Student: How does a binder grip a site where charged side chains and small polar residues leave only scattered nonpolar patches? The target is a putative transcriptional regulator from Pseudomonadota.

Target sequence: MSIQKFRISVKLREAMESYRGRTGTRLTYSSLADLTGISEDTLQSLAARSDYNTRLSTVARLCEALNCTPADLLELQRGNNEDQ

Starting minibinder, 93 residues: MKAYETIIKTLDEYEAIRKALGQPNLAAIDFKEKVEKKKDSSDEALKDLARLKLKVWGKVVKEYENDKDVTEEEKETAKVMHIILQDIVSRLN

Predicted complex (target, then binder):
Amino acid sequence: MSIQKFRISVKLREAMESYRGRTGTRLTYSSLADLTGISEDTLQSLAARSDYNTRLSTVARLCEALNCTPADLLELQRGNNEDQ
Amino acid sequence: MKAYETIIKTLDEYEAIRKALGQPNLAAIDFKEKVEKKKDSSDEALKDLARLKLKVWGKVVKEYENDKDVTEEEKETAKVMHIILQDIVSRLN
């Protein structure tokens, strides 16, 4: 029995779109950077690459800024089927 | 009056007016929920949060001026949110 490959992905764009729907406003990456202390470049990388290596403190700052939970921001994914 | 009570009272006042006009501000409601989760925070922490939000929303309003992806409704929501935060910070000083 092989060990399943699992990845944690950060769904930043989806979380920002959910924020937009909930608040009726769109956060820019510049504004999100101000709220979180995370550089705009890092935020853009997170949005573009779901496999970007991210500290839990970064996740906490994002959840705080977006008024969401880690469950809203993170997704556990299985990597095995697509690699075949 | 403690910062928590000032912030919540101010948000409740605007919410009542906006709801009566059929124009609730969802960003202000989201901020109220965030403040409620921080009820145990110190006065200084809540004042710092309000000041940070004021700076951020002032920037958002300015950025929206030339952003073609932002709707007129979103621009109005951000402007009202910024006005509310200006009032909150004024009452906290």

Tutor: It has to replace the water around polar groups with suitable partners while fitting closely over exposed carbon. The structures here are models, and every verdict on binding is computed from them rather than measured.

Student: The first trial changes the binder by A27→S, E63→P and Y64→F. What do the original residues do?

Tutor: A27 shares a backbone hydrogen bond with target T23, E63 hydrogen-bonds to target T28, S30 and S31, and Y64 to the backbone of target R26. Predicted binding is far weaker, with no reliable placement of the binder. Proline may disrupt helix 3, though its effect isn't isolated.

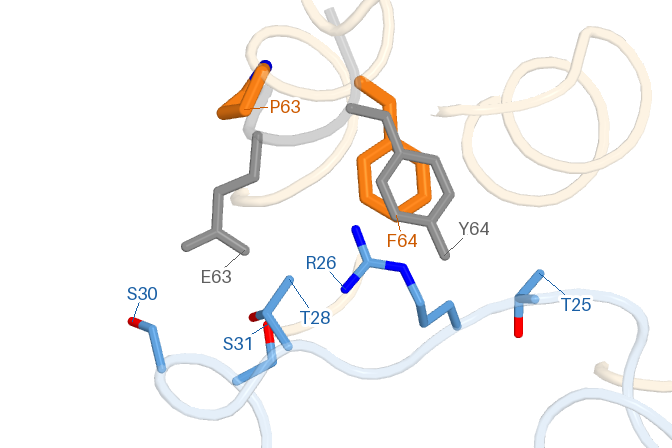
E63→P and Y64→F laid onto the earlier pose near target R26, T28, S30 and S31, with old side chains gray, new ones orange and target residues blue. In every panel, a dashed line is a polar contact in that particular model; a bond that most other predictions lack is treated as absent in the text.

Student: What about D30→E with E74→D?

Tutor: D30 forms a salt bridge with target R22 and contacts target T23 and N67; E74 pairs with target R20 and rests on target T25. The result is much weaker predicted binding and an uncertain pose. Both charges are preserved, so reach probably matters at one position or both.

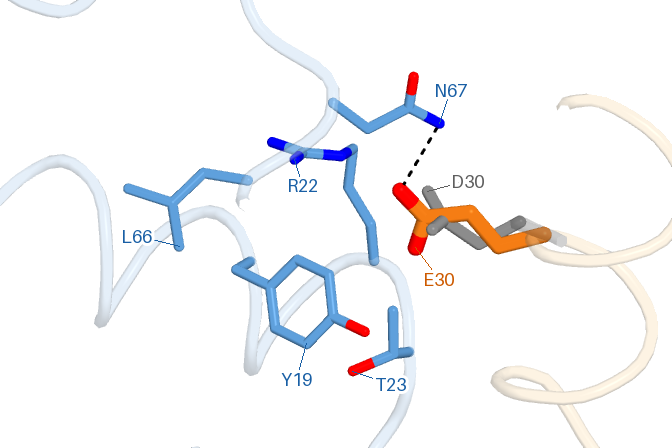
D30→E beside target R22, T23 and N67.

Student: And L52→R, K59→H and V70→S?

Tutor: L52 lies against target L35, K59 bonds to target S30 and D34, and V70 grazes target R20 and R26. Again predicted binding is far weaker, with no dependable pose. Losing a nonpolar contact or a salt bridge could be responsible.

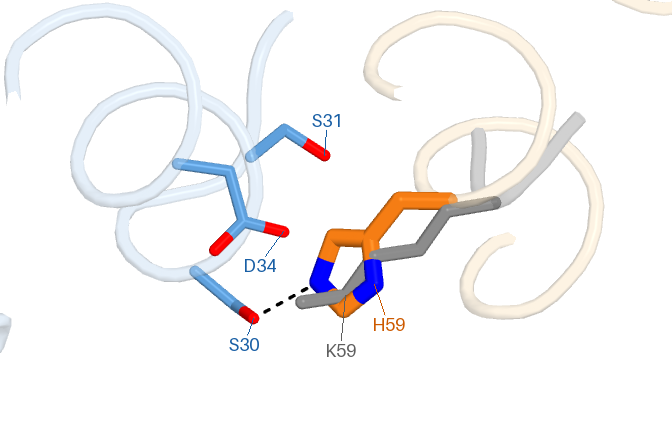
K59→H near target S30, S31 and D34.

Student: How do L26→Y and Y64→N fare?

Tutor: L26, in helix 2, covers target R22 and T23, while Y64 lies along target R26 and bonds to its backbone. Predicted binding is stronger, making this the best design so far. Y26 contacts target T23, N64 only brushes target T25, and binder T77 gains target G24, while binder K34 loses its salt bridge to target E64. These contacts don't readily explain the gain.

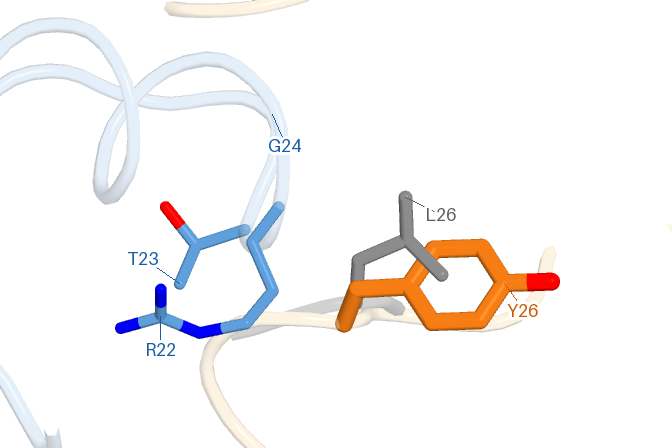
L26→Y beside target R22, T23 and G24.

Student: From that design, what do Y26→W and V56→N do?

Tutor: Y26 sits on target T23, and V56, in helix 3, on target L35. The pair weakens predicted binding. Both contacts persist and N56 bonds to the backbone of target S31, but binder T77 leaves target T25. A polar amide may be a poor neighbor for leucine.

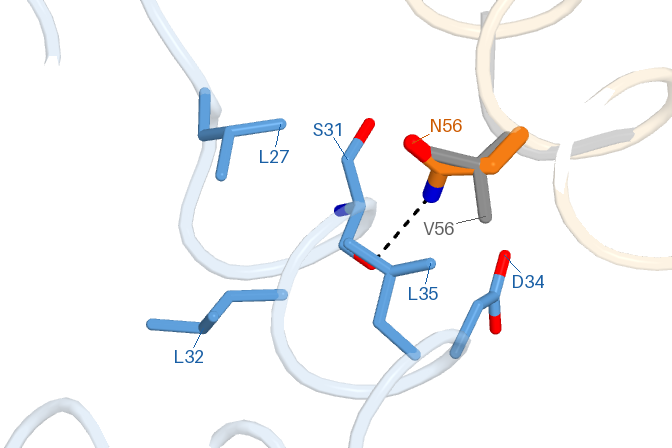
V56→N among target S31, D34 and L35.

Student: Next come A27→M, D30→E and K59→Q.

Tutor: A27 bonds to the backbone of target T23, D30 to target R22 and N67, and K59 to target S30 and D34. Predicted binding becomes far weaker. M27 presses on target T23 and T25, E30 keeps only target N67, and Q59 scarcely reaches the target. The lost backbone bond and salt bridges plausibly contribute.

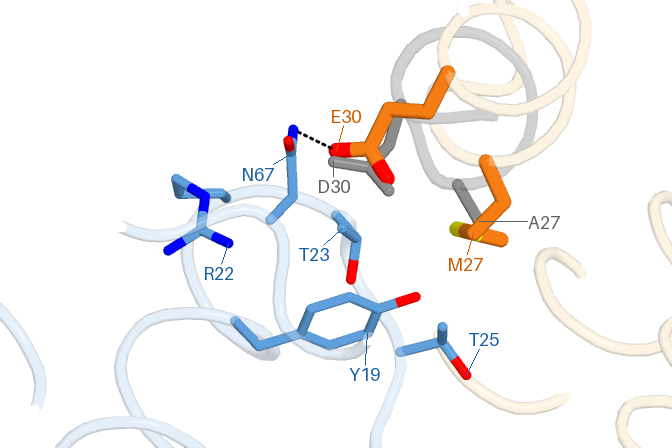
D30→E and A27→M near target R22, T23, T25 and N67.

Student: What happens with K34→Y and K59→E?

Tutor: K34 bonds to the backbone of target E64, and K59 pairs with target D34. This variant has weaker predicted binding. Y34 lies against target E64, N67 and C68, and binder K53 gains hydrogen bonds, but E59 puts a negative charge beside target D34. That repulsion may outweigh the additions.

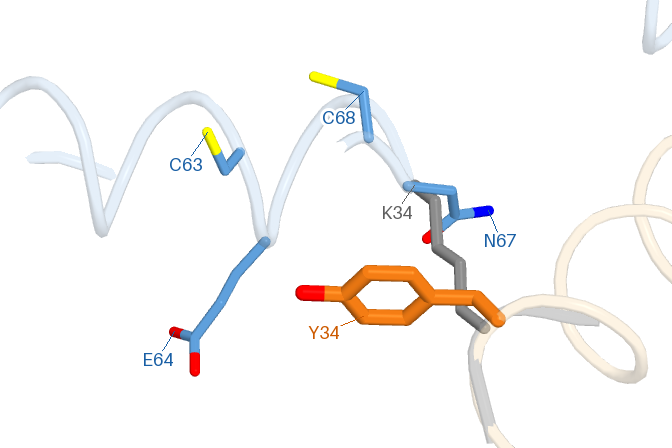
K34→Y near target E64, N67 and C68, with the old binder laid onto the new pose.

Student: And K34→R, V60→T and E63→D?

Tutor: K34 has that same backbone bond, V60 skims target R26, L27 and S31, and E63 bonds to target T28. Predicted binding is about the same, so the changes aren't kept. R34 pairs with target E64 and T60 bonds to target S31, while the shorter D63 nearly loses target T28. Gains and losses may cancel.

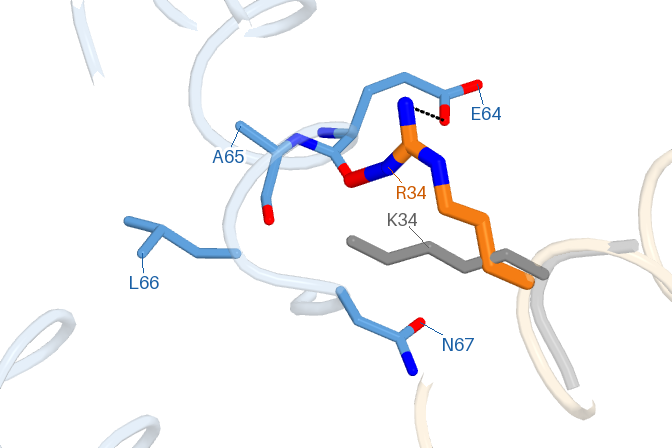
K34→R beside target E64, A65 and N67.

Student: What does A78→V do alone?

Tutor: A78, in helix 4, hardly reaches target T25. With valine, predicted binding is far stronger, and the change is carried forward. V78 fits against target T25, probably filling a gap with its two extra methyl groups. Binder N64 and V70 also engage target R26, although some contacts go, including binder D30's salt bridge to target R22.

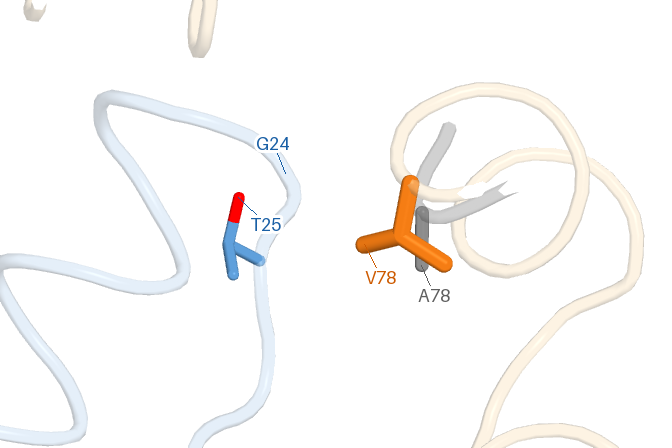
A78→V beside target G24 and T25.

Student: With V78 in place, how about Y26→K and E36→Q?

Tutor: Y26 rests on target T23, and E36 has no lasting target contact. Predicted binding is essentially unchanged, and neither is kept. K26 spans target R22 and T23, while Q36 stays off the interface, suggesting that binder position 26 needs no ring.

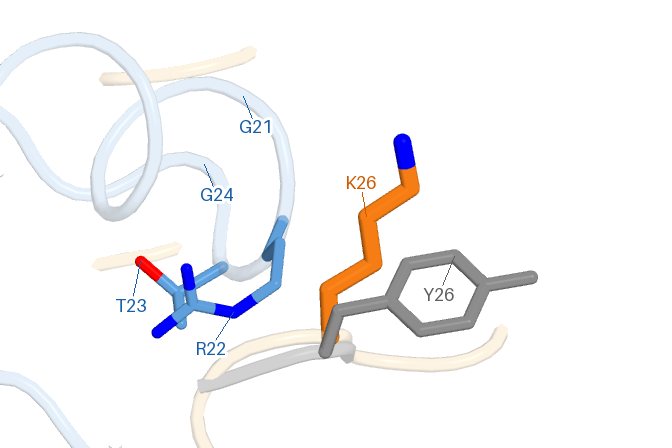
Y26→K near target R22 and T23.

Student: Then Y26→D, E33→Y and E74→H?

Tutor: Y26 touches target T23, E33 grazes target N67, and E74 pairs with target R20. Together they make predicted binding much weaker. D26 still meets target T23, Y33 finds no steady partner, and H74 touches target G24 without the salt bridge. That missing charge pair is a likely contributor.

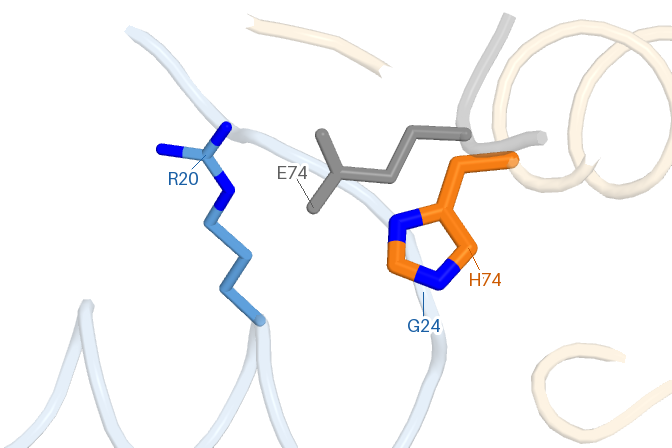
E74→H near target R20 and G24.

Student: What follows from V70→Q and T77→S?

Tutor: V70, in a loop, leans on target R26, and T77, in helix 4, on target G24. Predicted binding comes out weaker. Q70 keeps its contact, but S77 makes only a glancing one, and binder A27 loses its bond to target T23. Threonine's methyl group may help seat this region.

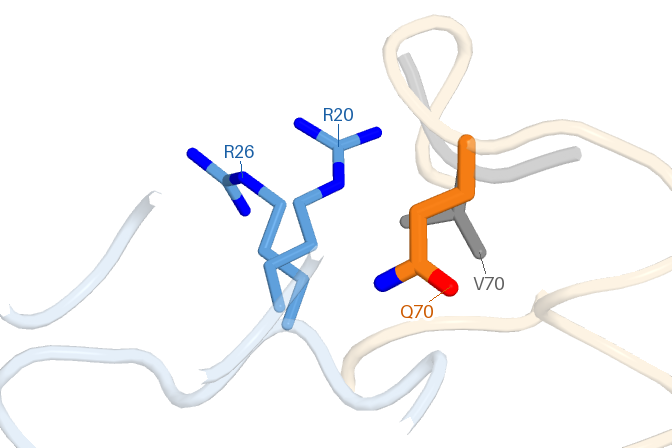
V70→Q near target R20 and R26.

Student: And D30→E by itself?

Tutor: Here D30 touches target T23 and hydrogen-bonds to target N67. Predicted binding holds about level, so D30 stays. E30 touches both without the hydrogen bond. This tolerance casts suspicion on the changes that accompanied it earlier, although D30 then had a salt bridge to lose.

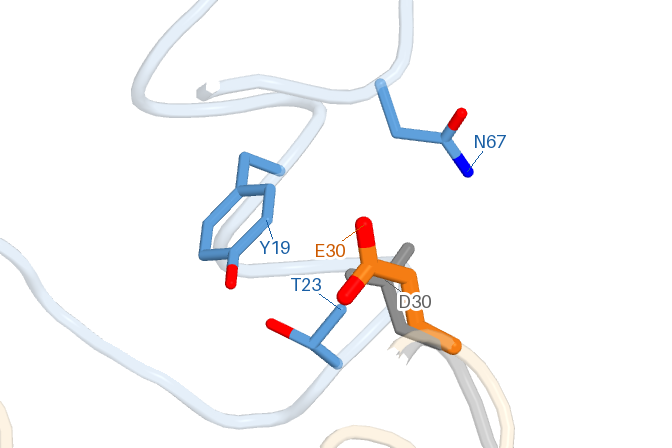
D30→E beside target Y19, T23 and N67.

Student: What about A27→L, L54→A and T77→A?

Tutor: A27 bonds backbone to backbone with target T23, L54 has no steady target partner, and T77 meets target G24. Far weaker predicted binding results, with no trustworthy pose. Leucine could crowd the close backbone approach, or the alanines could remove support at the interface or within the binder.

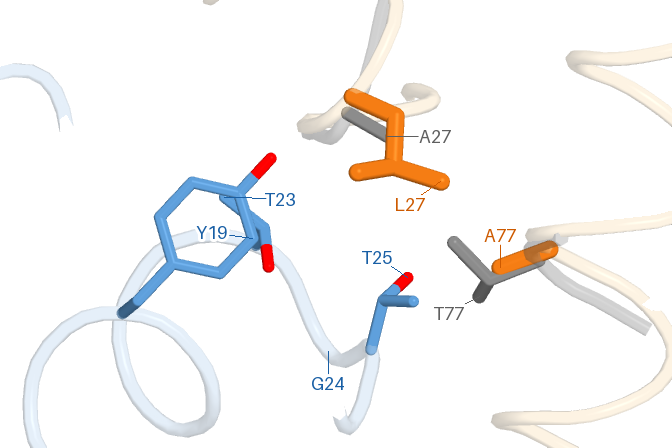
A27→L and T77→A near target T23, G24 and T25.

Student: How do K37→R and V56→A compare?

Tutor: K37 bonds to target N67, and V56 nestles among target S31, D34 and L35. Predicted binding is weaker than for the best design so far. R37 keeps its bond, but A56 reaches only target L35, which binder L52 no longer contacts. Alanine is probably too small for this patch.

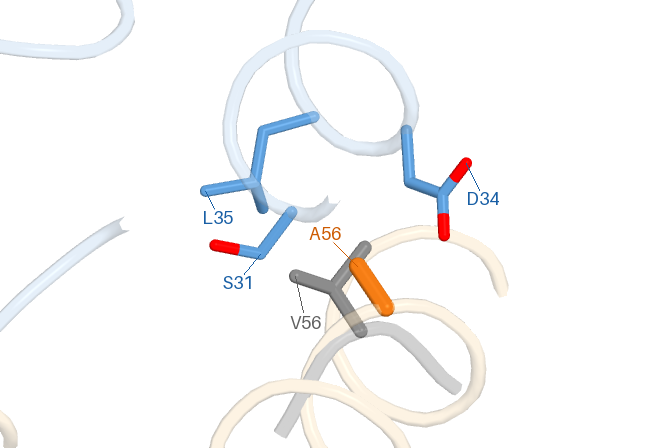
V56→A beside target S31, D34 and L35.

Student: And Y26→H with D67→E?

Tutor: Y26 lies on target T23, and the loop residue D67 pairs with target R26. There is little difference in predicted binding, and neither is kept. H26 and E67 preserve those contacts, which may explain the tolerance.

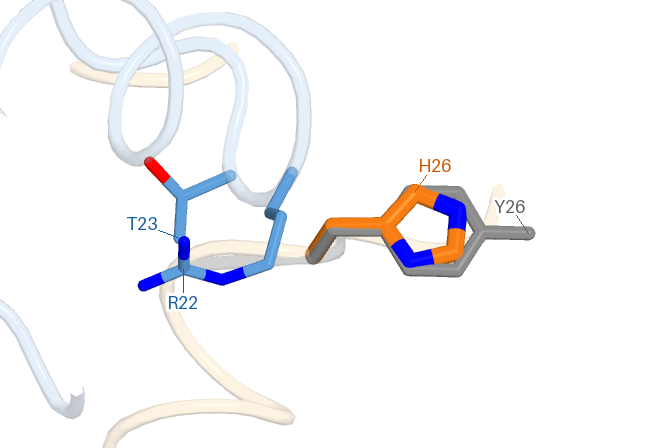
Y26→H near target R22 and T23.

Student: What do Y26→R, K34→I and K53→Y give?

Tutor: Y26 contacts target T23, K34 bonds to the backbones of target E64 and A65, and K53 only brushes target Y19 and L35. Predicted binding strengthens, and all three are carried forward. Binder R26 covers target R22 and T23 and bonds to the backbone of target G21, I34 meets target N67, and Y53 lies on target L35. The added packing and new bond may both help, but no change can take sole credit.

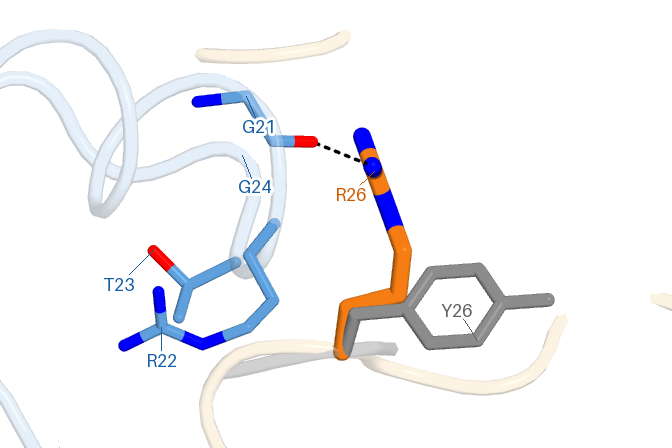
Y26→R beside target G21, R22 and T23.

Student: And R26→T, V60→T and N64→W in the binder?

Tutor: Binder R26 spans target G21 to T23, V60 lightly touches target S31 and T25 to L27, and N64 bonds to the backbone of target R26. Predicted binding turns far weaker. T26 bonds to the backbones of target R22 and T23, T60 bonds to target S31, and W64 covers target R26 and T28. Yet binder V56, K59 and E63 each lose an interaction, so the bulky tryptophan may displace helix 3.

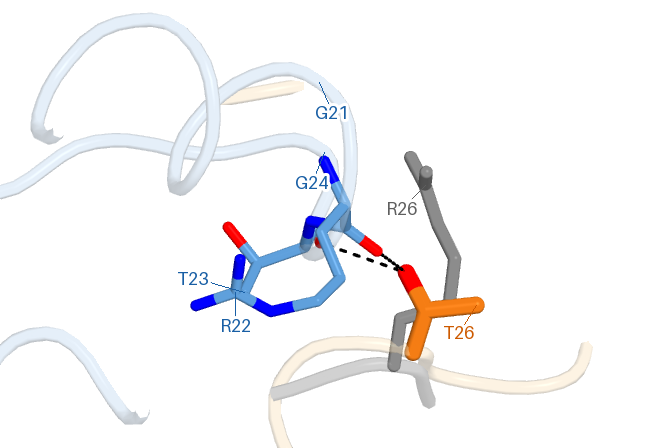
Binder R26→T near target G21, R22 and T23.

Student: Which design ranks best overall?

Tutor: The one from trial 17, which differs from the start by L26→R, K34→I, K53→Y, Y64→N and A78→V. Its predicted binding is far stronger than the start's, with a confidently modeled interface.

Its sequence: MKAYETIIKTLDEYEAIRKALGQPNRAAIDFKEIVEKKKDSSDEALKDLARLYLKVWGKVVKENENDKDVTEEEKETVKVMHIILQDIVSRLN

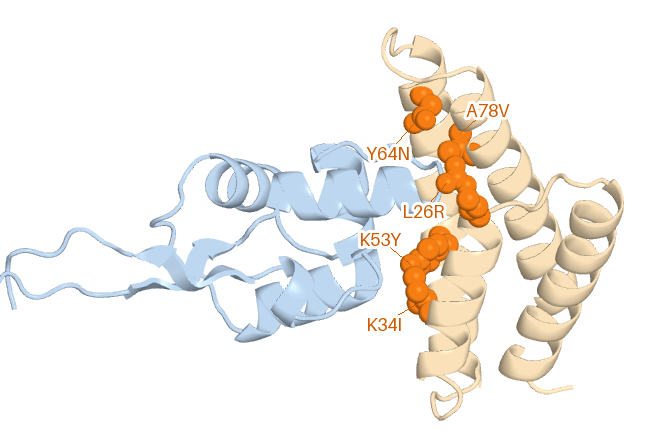
The final complex, with the target pale blue, the binder pale orange and side chains that differ from the start as orange spheres.

Student: So what does this target want from a binder?

Tutor: The predictions favor snug packing on its small nonpolar patches. The clearest case is binder V78 against target T25, the only gain traced to a single change. Binder L52, Y53 and V56 surround target L35, while binder A27 brings its backbone up to target T23.

Around those patches, they favor matched charges: binder D30, D67 and E74 facing target R22, R26 and R20, respectively, and binder K38 and K59 facing target E64 and D34. Binder E63 and N64 add hydrogen bonds to target T28 and R26. Binder position 26 accepts several side chains, with arginine also reaching the backbone of target G21.

On the binder, they appear to disfavor bulk at 27, alanine or asparagine at 56, proline at 63, tryptophan at 64, a smaller residue at 77, and replacing K59 or E74. Each of those cautions is an inference from changes made in combination. Extra hydrogen bonds alone are a poor guide, since several variants gain them while predicted binding weakens.